# Mutating a minibinder against an ASCH domain-containing protein

The target is an ASCH domain-containing protein from an unclassified Arthrobacter, or possibly one domain of it.

Target sequence: MSELPELNLEAAEKMWLAYLSARSIAPEDAPGYVVECYGDSAELADELLHEVMYGTKRATSSLAKEYKQHGEPEPKAGDRWIVCDGSGEPRIIQRVVSVQRSSFFDVPAEFAAAEGEGDLSLEYWRRVHNEFWTRTQAELGCEWSPEQTTQPGEELLLERDEICWPPEFADSSSS

Starting binder sequence: GARLLYVYINEENQLVIGYAGRNRDGRDVELEVRIFRSIRAGLIKVEVYADGRPVRASRFKTRDDALDWVEYRVLPEELQ

Computed backbone of the complex, before any changes:
């Protein structure tokens, strides 16, 4: 099958160094960064990145248990992502602002809107995420429902992000 | 070519593979390959480090495709 485009790490490092310099972040205080695309295709990567750069997407949600199921550390405040477009070229740096645990039923309407999907409503958010996690959990051989998210270890992670680079796209955070 | 140095699973559940060889300049180099699932992408990710510096990265739907990319693209392209 066709592979996704390789990520341009040289360009990503150049962007990172420019960011550190512009923000007066000393090398010893610099966090690490991860280079990534949104989505699982070149087309979806372009679409989701567009929603971040030109739309209102500033949040994402995930099941906490999927990090454990896949052996990946949970996101934490201060994490930096260099986000590439569908060609593997870096376009922005995002910073994780906060990560909160929540049940499916306690997700605030403003978070659903910040995830930037569909009509931005909580009703839409609930329907599509119920369908999504039912499917991702079924792929792992698990029966899943929103009610499970009220139990310890089964919660959602509600991640809020901001664009911190380049300057023309950067959000006005706690300046 | 490439000489296998080590294979293990680290504490972050990543498959880590070390290779020794000579780069295209004829200098000795160690490549470290890390293969893991990325939740944000929903894909298998490969990161390749040469003497500790990240040099290659890509994503794949399966671990087999990731391993094929390392064997048939990364190693021949980075090592003599």
């Amino acid at each position: 099958m066709s592979e996704l485009p390789e990520l341009n790490l040289e360009a990503a490092e150049k962007m990172w160094l420019a960011y550190l310099s512009a923000r007066s972040i000393a090398p010893e205080d610099a966090p690490g960064y991860v280079v990534e695309c949104y989505g699982d295709s070149a087309e979806l990567a372009d679409e989701l990145l567009h929603e971040v750069m030109y739309g209102t997407k500033r949040a994402t949600s995930s099941l906490a248990k999927e990090y454990k199921q896949h052996g990946e550390p949970e996101p934490k405040a201060g994490d930096r992502w260099i986000v590439c477009d569908g060609s593997g070229e870096p376009r922005i740096i995002q910073r994780v602002v906060s990560v909160q645990r929540s049940s499916f039923f306690d997700v605030p309407a403003e978070f659903a809107a910040a995830e930037g999907e569909g009509d931005l409503s909580l009703e839409y958010w609930r329907r599509v995420h119920n369908e999504f996690w039912t499917r991702t959990q079924a792929e792992l051989g698990c029966e899943w429902s929103p009610e499970q998210t009220t139990q310890p270890g089964e919660e959602l992670l509600l991640e809020r992000d901001e664009i911190c680079w380049p300057p023309e796209f950067a959000d006005s955070s706690s300046s | 070519g490439a000489r296998l140095l080590y294979v293990y699973i680290n504490e972050e559940n990543q498959l880590v593979i070390g290779y020794a060889g000579r780069n295209r300049d004829g200098r000795d180099v160690e490549l470290e390959v890390r293969i893991f699932r990325s939740i944000r992408a929903g894909l298998i990710k490969v990161e390749v480090y040469a003497d500790g510096r990240p040099v290659r990265a890509s994503r794949f739907k399966t671990r087999d495709d990731a391993l094929d990319w390392v064997e048939y693209r990364v190693l021949p392209e980075e090592l003599q």

All structures and effects on binding described here are computed predictions, not measurements.

## Step 1: K45E

Binder Lys45, on strand 4, forms a salt bridge with target Glu36 and a hydrogen bond to the backbone of target Val35. Predicted binding under K45E is impaired, so the starting design remains the running best. Glutamate loses both interactions and puts a negative charge beside Glu36, which probably repels it.

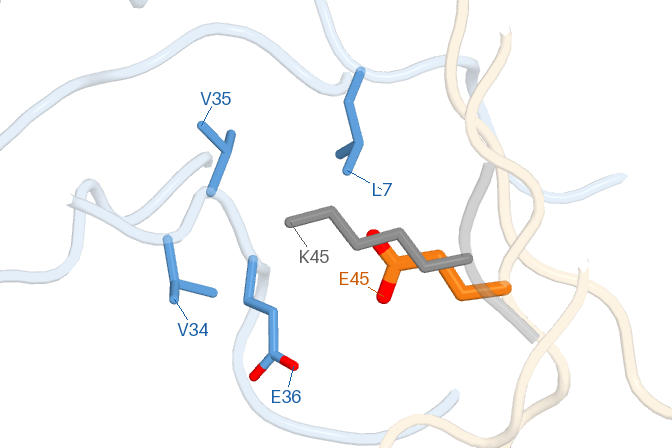
K45E near target Val35 and Glu36, with the old side chain gray, the new one orange and target residues blue. Dashes in these pictures mark polar contacts in a single prediction; the text goes by what most predictions agree on, which may be fewer bonds.

## Step 2: R37K+S58K

Binder Arg37, on strand 3, rests against target His70, and binder Ser58, on strand 5, against target Glu6. With R37K+S58K in place, the target is predicted to be engaged better than by the running best, and both mutations are kept.

Lys37 retains the His70 contact and adds a salt bridge to target Glu139, while Lys58 lies along target Pro5 and Glu6. Binder Arg59 also gains a salt bridge to target Glu36. The added charge pairing may explain the gain, but neither mutation can be credited alone.

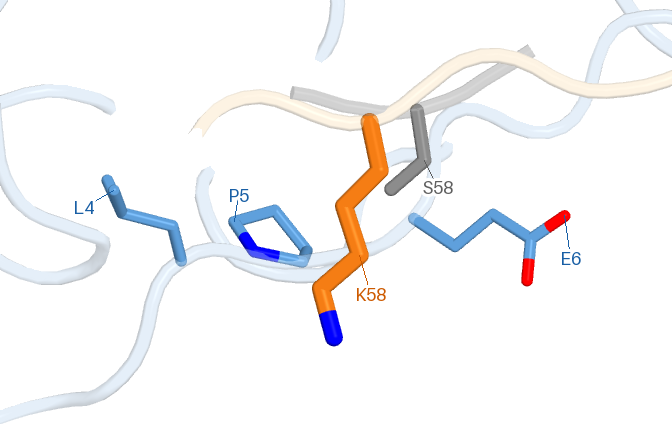
S58K beside target Leu4, Pro5 and Glu6.

## Step 3: L43Y+K61Y

Binder Leu43, on strand 4, sits against target Leu4 and Asp40, which the binder's loop residue Lys61 only grazes. By the model's reckoning, the L43Y+K61Y variant is a much weaker binder than the running best, and it is discarded.

Tyr43 keeps both contacts and hydrogen-bonds to the target backbone at Asp40 and Ser41, while Tyr61 meets Leu4. These contacts do not explain the loss, and either tyrosine could be responsible.

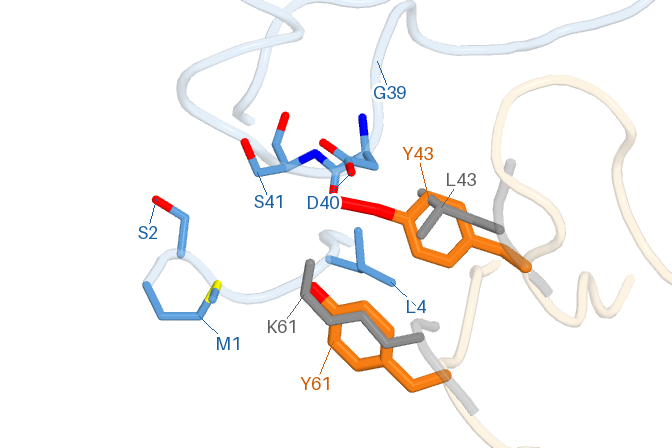
L43Y+K61Y near target Leu4, Asp40 and Ser41.

## Step 4: K45Q+P54E

Binder Lys45 holds target Glu36 and the Val35 backbone, while binder Pro54, on strand 5, scarcely reaches target Leu9. K45Q+P54E makes predicted binding weaker, and neither mutation is kept.

Glu54 settles against Leu9, but Gln45 finds no lasting partner, and binder Ser38 loses its hydrogen bond to Glu36. Step 1 makes the missing lysine a likely cause, although P54E may contribute.

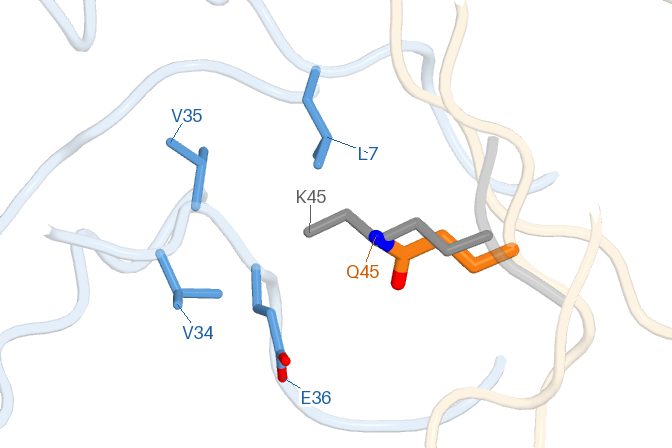
K45Q beside target Val35 and Glu36.

## Step 5: R40K

Arg40, in a binder loop, leans on target Trp81 and forms a salt bridge with target Glu159. Modelled binding under R40K is improved, and the mutation is carried forward. Lys40 preserves both interactions and also touches target Thr60. The slimmer side chain plausibly fits this site better while supplying the same charge.

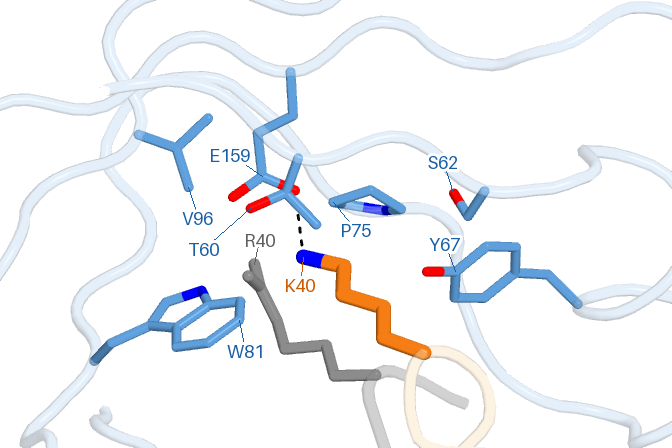
R40K among target Thr60, Trp81 and Glu159.

## Step 6: A57W+K58V

On strand 5, binder Ala57 makes a backbone-to-backbone hydrogen bond with target Leu7 and nestles against Leu7 and Leu9. Binder Lys58 touches target Glu3, Pro5 and Glu6, forming a salt bridge with Glu3. With A57W+K58V in place, predicted engagement is far worse than for the running best, so both are dropped.

The binder cannot be placed reliably on the target, leaving the new contacts unknown. Tryptophan may be too bulky here, but its effect cannot be separated from the loss of lysine.

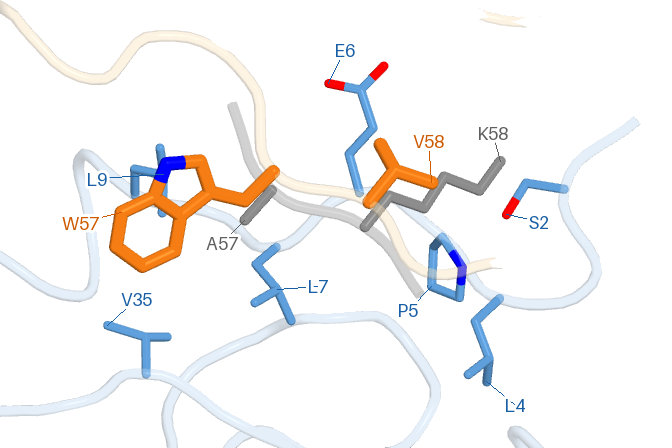
A57W+K58V with target Pro5, Glu6, Leu7 and Leu9.

## Step 7: W69E

Trp69, on the binder's helix, lies against target Glu6. By the model's reckoning, the W69E variant binds far more weakly than the running best, so tryptophan stays.

Glu69 makes no persistent target contact, and binder Lys58 slips off target Pro5. Gains elsewhere, including a salt bridge from binder Arg53 to target Glu10, do not compensate. Trading a broad aromatic surface for a negative charge probably suits this acidic stretch poorly.

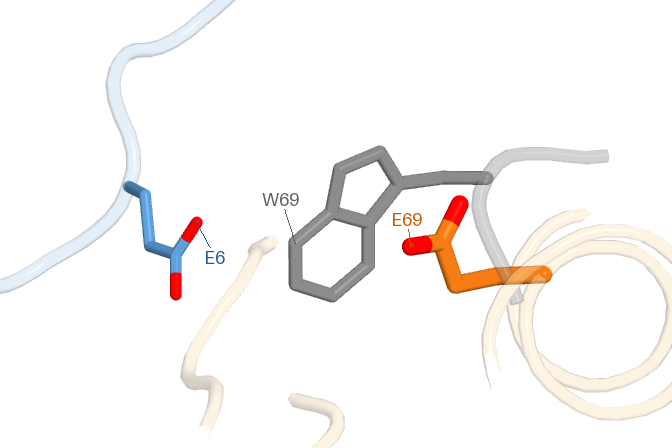
W69E beside target Glu6.

## Step 8: N13K

Binder Asn13, on strand 2, only brushes target Gln69, His70 and Gly71. N13K makes computed binding essentially no different, and it is not adopted. The longer lysine does rest on His70 and Gly71, but this peripheral contact appears to be worth little.

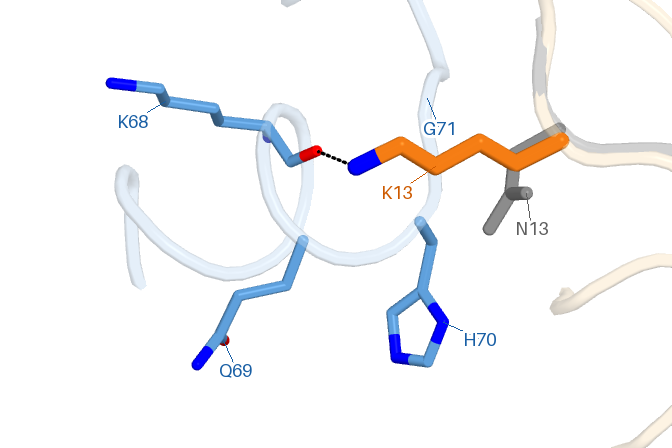
N13K near target Gln69, His70 and Gly71.

## Step 9: F60I

Binder Phe60, on strand 5, has only a glancing contact with target Leu4. Predicted binding under F60I is impaired, and phenylalanine is retained.

Ile60 has no stable hold on the target, while binder Lys58 trades its contact with target Pro5 for a hydrogen bond to the Leu4 backbone. The phenyl ring may matter indirectly, by helping to position the strand.

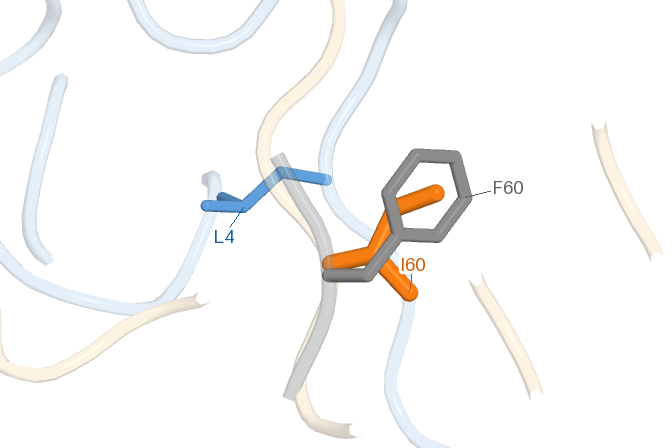
F60I near target Leu4.

## Step 10: A57Y

Binder Ala57, backbone-paired with target Leu7 and touching Leu7 and Leu9, now changes alone. With A57Y in place, the target is predicted to be engaged far worse than by the running best, so alanine stays.

Tyr57 keeps these interactions and reaches target Val35. Elsewhere new contacts form, but binder Lys40 leaves target Thr60 and binder Lys58 leaves target Pro5. A large ring may force the binder to shift, an inference consistent with step 6.

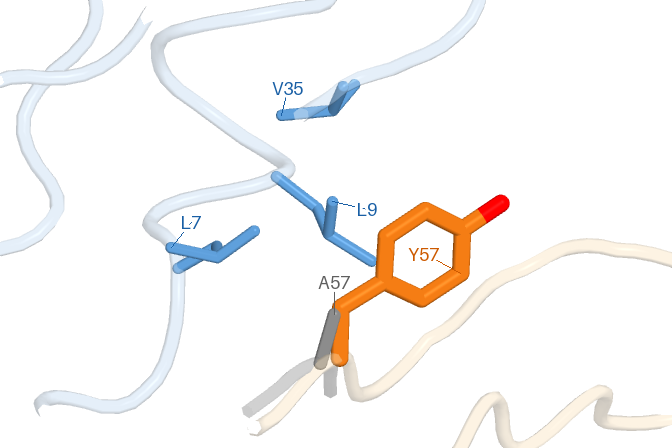
A57Y among target Leu7, Leu9 and Val35.

## Step 11: L43M

Binder Leu43, against target Leu4 and Asp40, becomes the more flexible methionine. By the model's reckoning, the L43M variant is a weaker binder than the running best, and it is set aside. Met43 touches the same residues, so the contacts do not account for the difference.

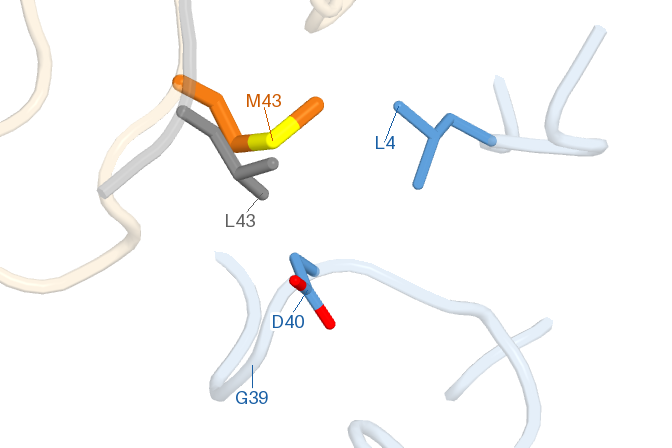
L43M beside target Leu4, Gly39 and Asp40.

## Step 12: G42N

Binder Gly42, on strand 4, has no side chain and hardly meets target Phe132. G42N makes predicted binding stronger and joins the running best.

Asn42 lies against Phe132 and Thr136 on a target helix and hydrogen-bonds to target Glu139. It probably fills unused space while offering an amide donor to the carboxylate.

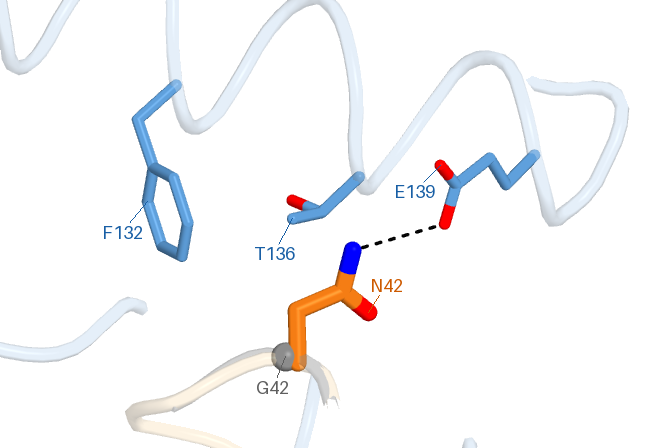
G42N facing target Phe132, Thr136 and Glu139.

## Step 13: K40M

In the running best, binder Lys40 touches target Thr60 and pairs with target Glu159. Modelled binding under K40M is severely impaired, so lysine remains.

Met40 contacts target Glu36 and Trp81 instead and cannot form the salt bridge. Binder Asn42 also loses contact with target Phe132, and binder Arg59 no longer rests on target Cys37. Because arginine and lysine both pair with Glu159, the missing charge is the likeliest cause.

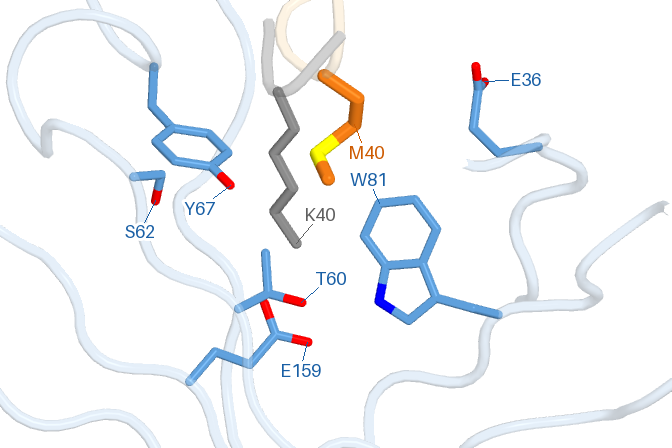
K40M among target Glu36, Thr60, Trp81 and Glu159.

## Step 14: N42L

Binder Asn42 contacts target Phe132 and Thr136 and hydrogen-bonds to Glu139. With N42L in place, expected engagement is far worse than for the running best, and asparagine is kept.

Leucine, similar in size, still touches Phe132 and Thr136 but cannot make the hydrogen bond, and binder Lys40 comes away from target Thr60. This suggests that the gain in step 12 depends on the polar amide.

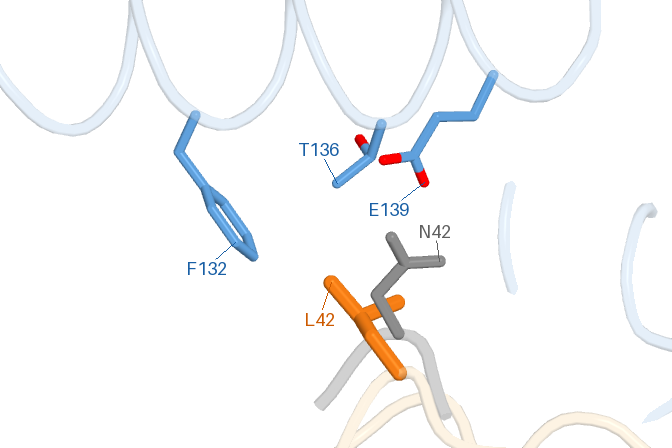
N42L facing target Phe132, Thr136 and Glu139.

## Step 15: F36W+K37R

On strand 3, binder Phe36 skims target Glu72. Binder Lys37 rests on target His70, now without its earlier salt bridge. By the model's reckoning, the F36W+K37R variant binds more weakly than the running best, and it is rejected.

Trp36 gains a hydrogen bond to Glu72 and Arg37 stays on His70. The contacts explain neither the loss nor which mutation causes it.

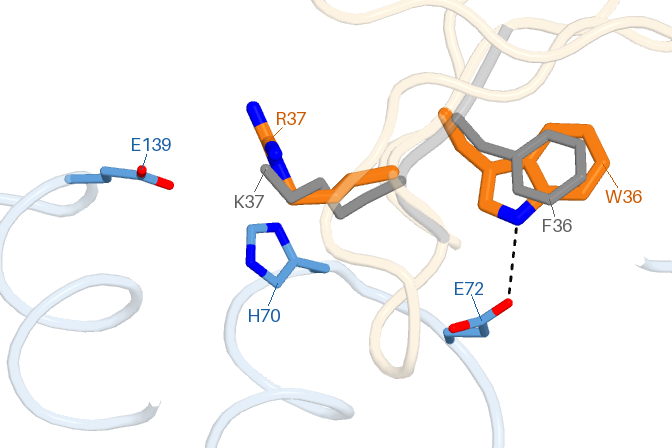
F36W+K37R near target His70, Glu72 and Glu139.

## The final design: R37K+R40K+G42N+S58K

The best design overall combines the mutations from steps 2, 5 and 12. It is predicted to bind far better than the starting design, with a confidently modelled interface.

Final binder sequence: GARLLYVYINEENQLVIGYAGRNRDGRDVELEVRIFKSIKANLIKVEVYADGRPVRAKRFKTRDDALDWVEYRVLPEELQ

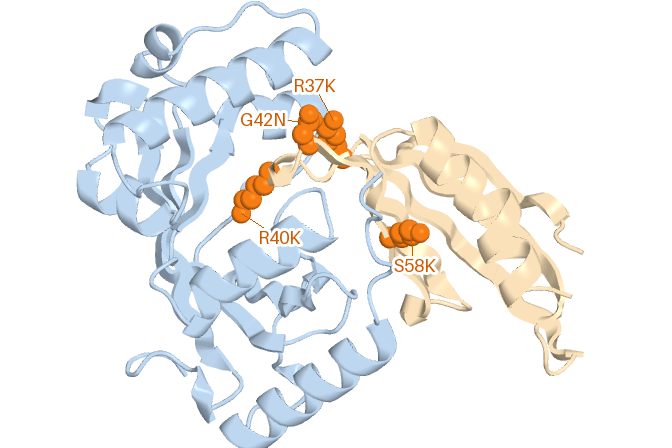
The final complex, with the target pale blue, the binder pale orange and the side chains changed by R37K+R40K+G42N+S58K as orange spheres.

## What the target wants from a binder

The predictions favor positive charges and hydrogen-bond donors facing the target's glutamates. Binder Lys40 pairs with target Glu159, where it does better than arginine, and binder Asn42 bonds to target Glu139. Binder Lys45 holds target Glu36, supported by binder Ser38 and Arg59. Lysines at binder positions 37 and 58 are favored as a pair.

Along the target's N-terminal loop, the predictions favor the binder's small Ala57, branched Leu43 and aromatic Phe60 and Trp69. Binder Ile39 and Arg56 also sit in the interface but, like Ser38 and Arg59, are untested.

The changes to avoid in the binder are removing the positive charge at 40 or 45, or placing leucine at 42, a large ring at 57 or glutamate at 69. Extra contacts alone are a poor guide, since several variants gain them and are still predicted to bind more weakly.